Editing a nanobody against a DUF4332 domain

The target is a DUF4332 domain-containing protein from a candidate division KSB1 bacterium.

Target sequence: MIMSKEPYHELINLGLGKRYAELLKATGVASVPELAERHPENLHLCLVVTNEEKKLVRKLPTLSKVAAWVEQARNSLTA

Starting nanobody, numbered sequentially along the chain: QVQLQESGGGLVQAGGSLRLSCAASGNTSRIAAIGWYRQAPGKERELVASITSGGGTNYADSVKGRFTISRDNAKNTVYLQMNSLKPEDTAVYYCAALVRVGSTSNTLRPGDPLYWGQGTQVTVSS

Predicted starting complex, target first:
């Protein structure tokens, strides 16, 4: 029922888009539960460092956007 | 453990300049990046500028061309030069350090800690 071949399909289903999902995966966040347990400020600076190394996106997400993603993930798990 | 101390805040007229310092102590060799954040009353905290251990920099759109982040490795200090200040720049400014933990230093791990300074007030009067 919940078997997925693509680990970041869950993140795309939250509406993040494929490039941001790839960036999250590169930081070690490939699922909704992994996203939900992150602290937004920590995660955001991890994304900044990871993108400097890997150049996966042209425009980094804002801290408030990352905080919204974490909140969406947390809400998704309780619904 | 990493400790951060901000300094250089104060009151300045619009159009003026300030230079903030973020002095790091402790296990500073494992710092992956330092970011300057700001938070105005009633607003969410935002990243203003960051510098990675490799020297890469990033800026919020609202400060590009006015703010410059730099690093003096000999002093373990990161600076934020703020020029052409506007009343909208009024906020508490914080530095934060992302620190790699573990035996290998090349890859960030989930849960690598972020250490915060206590903040320094910047007030820009019109």

All structures and outcomes here are computed, with none measured by experiment.

1. Problem: Does the binder's R109G mutant retain, exceed or fall short of the starting design's predicted binding? Solution: It exceeds it and becomes the incumbent. In CDR3, R109 has no stable contact with the target, while G109 grazes target T27, R38 and N42. Removing a long, charged side chain may let the loop settle closer.

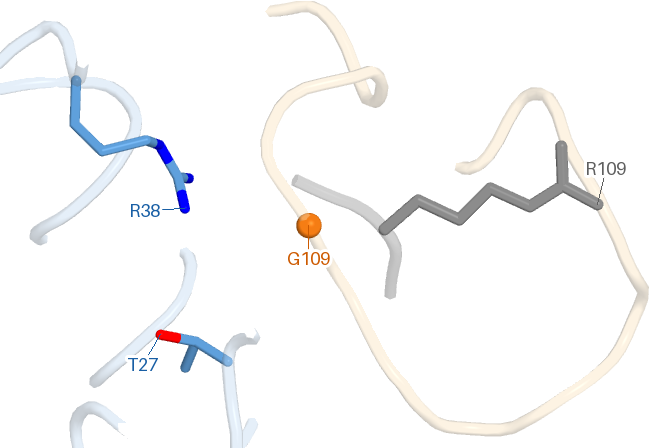
R109G beside target T27 and R38, with the old side chain gray, the new one orange and target residues blue. Here and below, any dashes link polar atoms that lie close in one sampled model; some don't hold up in repeat predictions, and the text doesn't count them.

2. Problem: What do G54S and L114V do to the modelled interaction? Solution: They tighten it, and both carry forward. In CDR2, S54 loses glycine's faint touch on target E52. In CDR3, V114 keeps target N42 but releases E41. Binder framework Y37 gains hydrogen bonds to target H44 and the L45 backbone, while binder A33, T52 and D112 lose contacts. The new bonds may outweigh those losses, but neither edit can be credited alone.

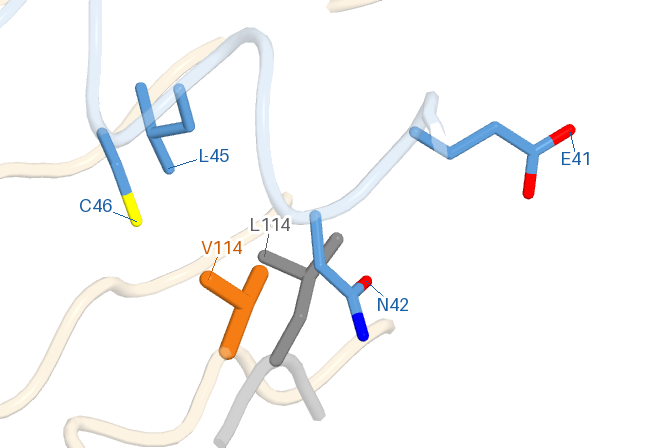
L114V with target E41, N42, L45 and C46.

3. Problem: If you try S50D, what would you expect for binding? Solution: A predicted decline, so the incumbent stays. This CDR2 position goes from brushing target V48 to resting against it, but brings a negative charge near target E52. Binder Y37 also loses its bond to the target L45 backbone. Charge repulsion probably outweighs the closer fit.

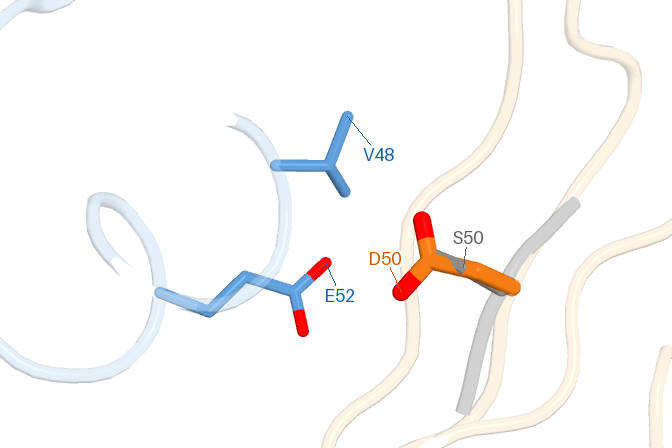
S50D with target V48 and E52.

4. Problem: Is the A32I, A33I, L98G mutant a gain or a loss for predicted binding? Solution: Seemingly a gain, and it becomes the incumbent. In CDR1, I32 newly reaches target V49, and I33 covers target L45, V48 and V49 where alanine made only glancing contact. In CDR3, G98 gives up leucine's packing on target L45, C46 and V49. Binder T107 gains target T50 and E53, and binder P110 gains G28, though binder R100 loses its salt bridge to E53. CDR1 appears to take over this hydrophobic helical patch, perhaps using room that glycine frees, but the edits are not tested separately.

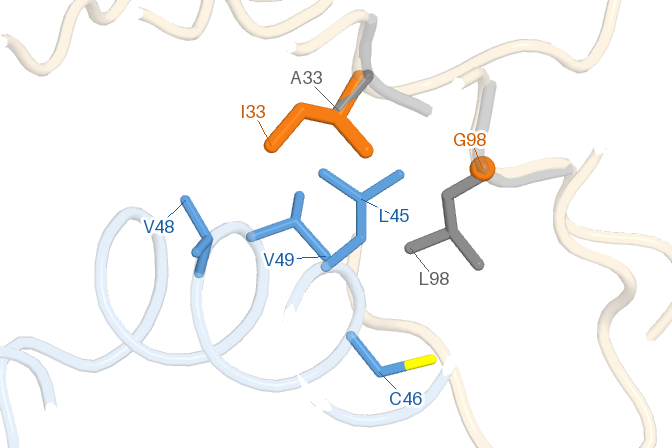
A33I and L98G with target L45, C46, V48 and V49.

5. Problem: How does G109Y compare with the incumbent in predicted binding? Solution: It falls short and is dropped. The tyrosine only skims target C46, replacing glycine's light contacts with T27 and R38. Binder T107 gains a hydrogen bond to target E53 but stops packing against T50 and E53, and binder L47 leaves target V48. Despite new contacts from binder L108 and P110, bulk here seems to unsettle CDR3.

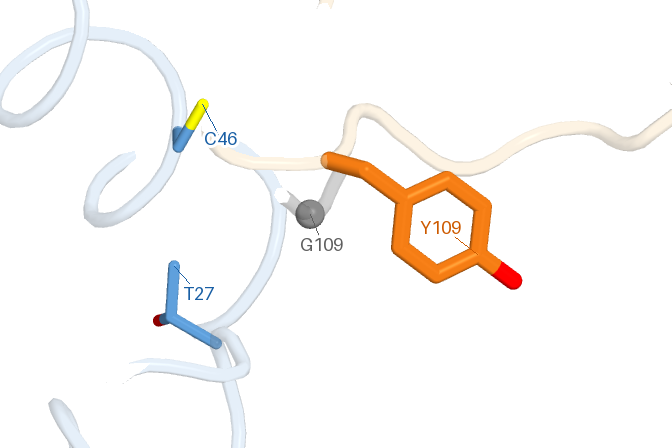
G109Y with target T27 and C46.

6. Problem: What do I33L, G56Y and N106H do to the modelled interaction? Solution: They loosen it greatly, and the incumbent stands. Binder L33 keeps target L45 and V49 but loses V48. In CDR2, Y56 leans on target E52, which glycine hardly reached. In CDR3, H106 keeps asparagine's contact with target E53, while binder T107 loses its own. Leucine's different branching may fit the patch poorly, though any of these edits could contribute.

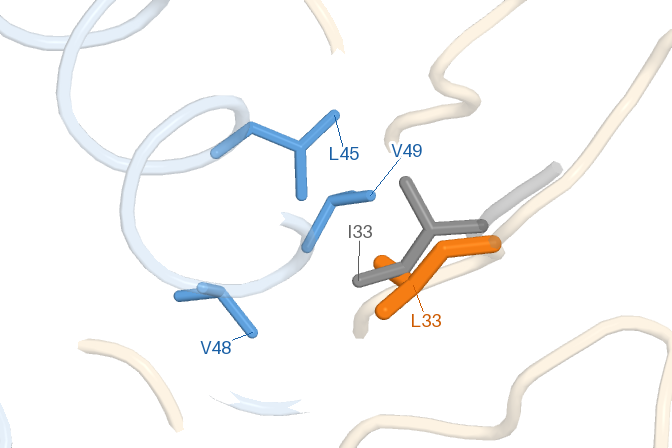
I33L with target L45, V48 and V49.

7. Problem: What would you anticipate for binding from I32N with V114L? Solution: A steep predicted decline, so neither is kept. The mutant has no reliable modelled placement, leaving its contacts unknown. In the incumbent, binder I32 rests on target V49, and binder V114 on target N42 and L45. Polar asparagine may suit the hydrophobic patch badly, or the longer leucine may crowd its site.

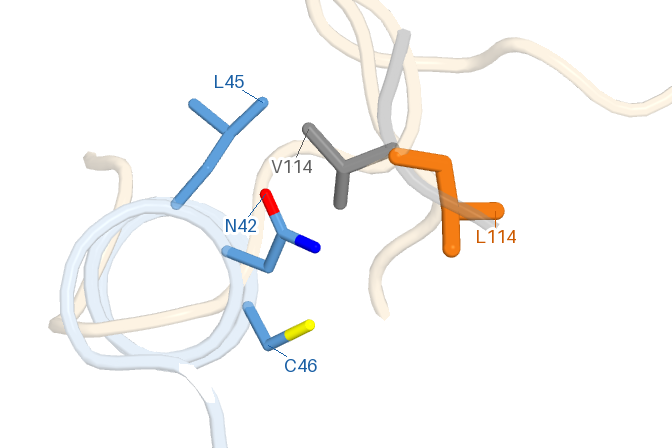
V114L with target N42, L45 and C46, the mutant laid onto the earlier design's pose.

8. Problem: Would you call R30Y, I33L and P110E together a gain or a loss? Solution: Seemingly a large loss in predicted binding, and the mutant is set aside. CDR1 position 30 makes no lasting contact as either residue, and binder L33 keeps target L45, V48 and V49. In CDR3, E110 trades proline's contact with target G28 for R38, but sits near the like-charged target E37. Binder framework E44 loses target S64. Repulsion is plausible, although I33L is again a suspect.

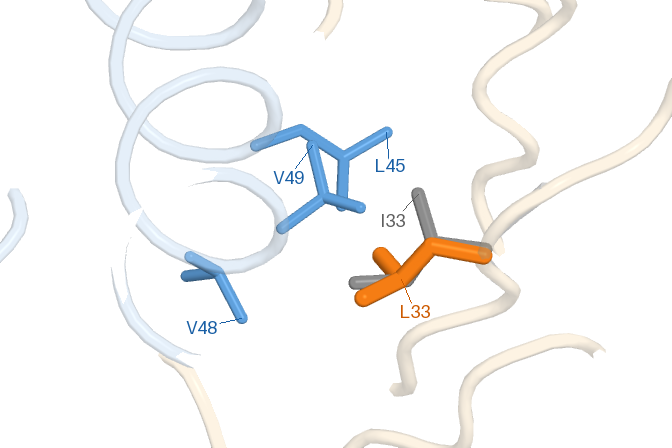
I33L beside target L45, V48 and V49.

9. Problem: Does N106Y retain, exceed or fall short of the incumbent's predicted binding? Solution: It retains it, and the incumbent stays. The CDR3 side chain leaves target E53 to lie against A26, T27 and G28, while binder T107 picks up target V49. One set of contacts apparently substitutes for another.

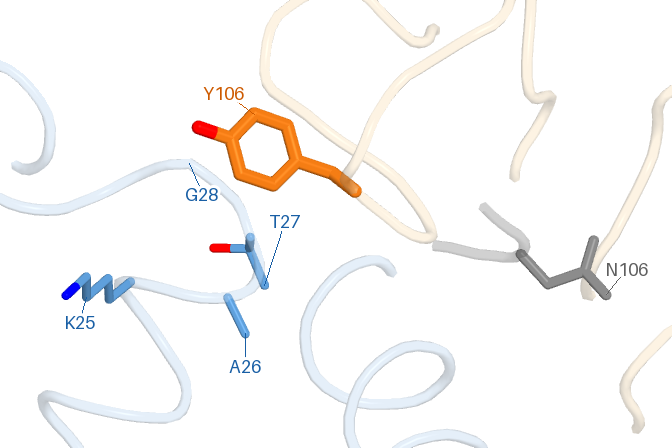
N106Y with target K25, A26, T27 and G28, the old binder laid onto the new pose.

10. Problem: What does N58T do to the modelled interaction? Solution: Nothing notable; the interaction holds, and N58 is kept. This CDR2 asparagine hydrogen-bonds to target E52 and rests on L60, whereas threonine only brushes these and V48. The bond therefore seems dispensable.

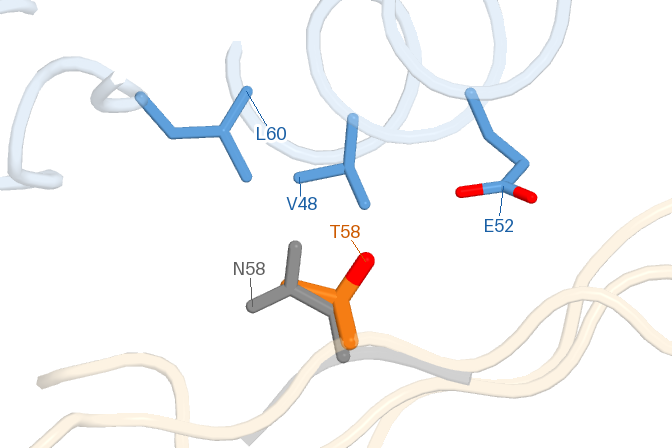
N58T with target V48, E52 and L60.

11. Problem: If you try G98A with P110L, what happens to predicted binding? Solution: Essentially no change, and neither edit is adopted. Binder A98 sits more firmly on target L45 than glycine does, while binder L110 loses proline's contact with target G28. The pose shifts, parting binder E44 from target S64 and binder T107 from T50 and E53. The added methyl group may offset these losses, but that is uncertain.

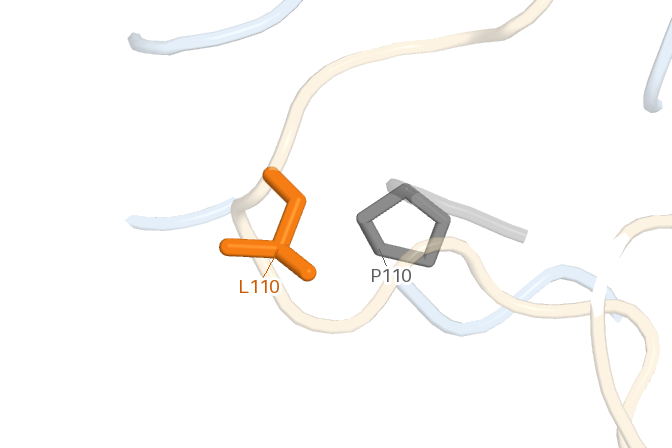
P110L, with the old binder laid onto the new pose and no target residue near enough to draw.

12. Problem: Is I33L with V114L a gain or a loss for predicted binding? Solution: Seemingly a heavy loss, so the incumbent remains. Binder L33 lets go of target V48, while L114 meets target N42 and L45 just as valine does. Binder T107 loses target E53, and P110 loses G28. Both edits preserve hydrophobic character, which suggests that shape matters at one or both positions.

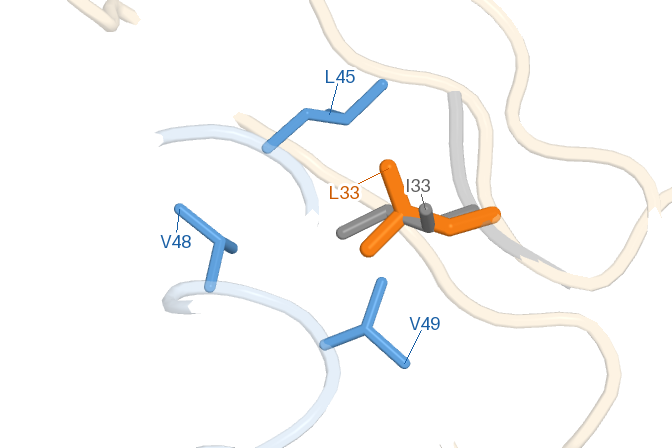
I33L near target L45, V48 and V49.

13. Problem: How does I33L with G109R compare with the incumbent in predicted binding? Solution: It falls far short and is discarded. Binder L33 still contacts target L45, V48 and V49, and R109 grazes target T27 and C46, no longer reaching R38. Binder P110 gains target T27, V29 and R38, but binder L47 and T107 lose the same packing as with G109Y. Restoring arginine undoes the first mutant's edit and probably costs something, with leucine perhaps adding to it.

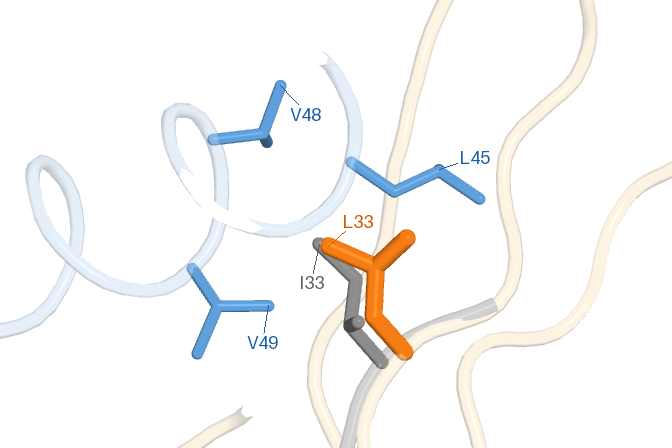
I33L alongside target L45, V48 and V49.

14. Problem: What do G109Q and V114W do to the modelled interaction? Solution: They loosen it sharply, and both are dropped. Binder Q109 merely skims target C46 in place of T27 and R38, while W114 adds C46 to valine's contacts. Binder P110 gains target R38, but binder E44, L47 and T107 lose target S64, V48 and E53, respectively. Extra bulk at either CDR3 position may push other contacts apart.

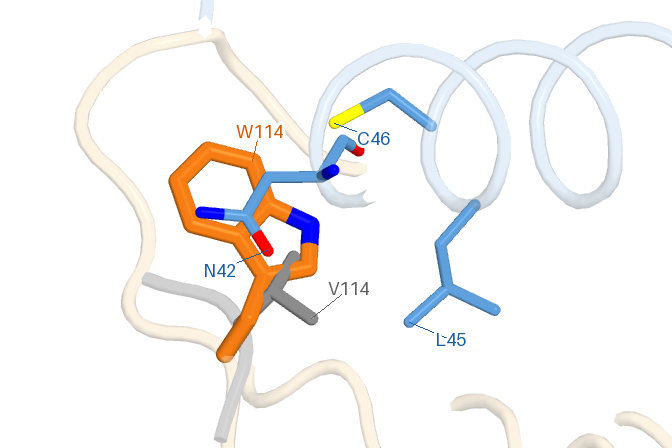
V114W with target N42, L45 and C46.

15. Problem: What would you expect for binding from T57R? Solution: Essentially no predicted change, so T57 stays. Both side chains at this CDR2 position only glance off target E52, and arginine forms no salt bridge despite its opposite charge. Binder S54 gains a hydrogen bond to target E53, without evident benefit.

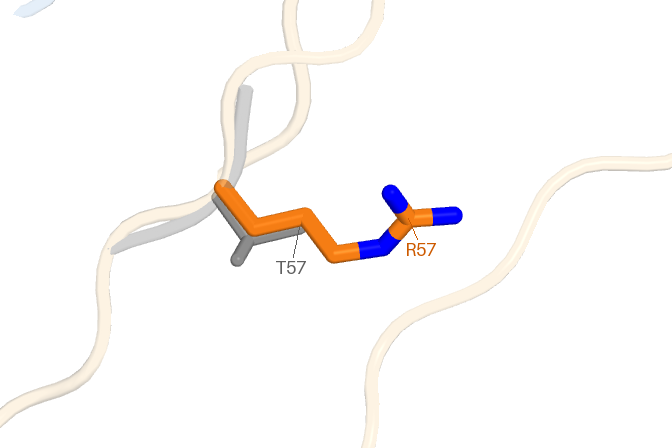
T57R, with no target residue near enough to draw.

16. Problem: Is I32L a gain or a loss for predicted binding? Solution: Seemingly neither, and the incumbent keeps its place. Leucine touches target V49 more lightly than isoleucine does, so this CDR1 position appears to tolerate a looser hydrophobic fit.

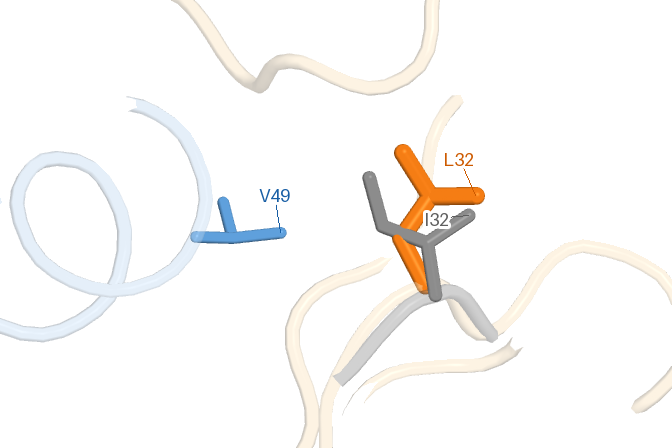
I32L with target V49.

The best design is mutant 4, carrying A32I, A33I, G54S, L98G, R109G and L114V. It is predicted to bind far better than the starting design, with a confidently modelled interface.

Final sequence: QVQLQESGGGLVQAGGSLRLSCAASGNTSRIIIIGWYRQAPGKERELVASITSSGGTNYADSVKGRFTISRDNAKNTVYLQMNSLKPEDTAVYYCAAGVRVGSTSNTLGPGDPVYWGQGTQVTVSS

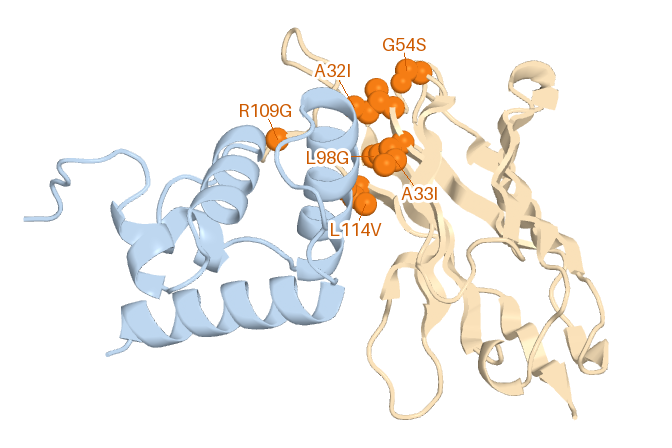
The final complex, with the target pale blue, the binder pale orange and side chains that differ from the start as orange spheres.

The predictions favor hydrophobic cover over the target helix bearing L45, C46, V48 and V49, supplied by binder I32, I33, L47, L108 and V114. Position 32 accepts leucine too, but isoleucine is the safer choice at 33: every mutant with L33 fares far worse, though each carries other edits. Around this patch, binder Y37 and W116 offer aromatic packing and hydrogen bonds, to target H44 and to E41 and N42 respectively, while binder T107 rests on target T50 and E53.

The predictions also favor compact CDR3 residues: glycine at 109, valine at 114, and glycine or perhaps alanine at 98. Binder positions 57, 58 and 106 tolerate the single edits tried. They disfavor larger side chains at 109 and an acid at binder position 50 near target E52. Bulk at 114 and an acid at 110 near target E37 also look risky, although that evidence comes only from combined edits.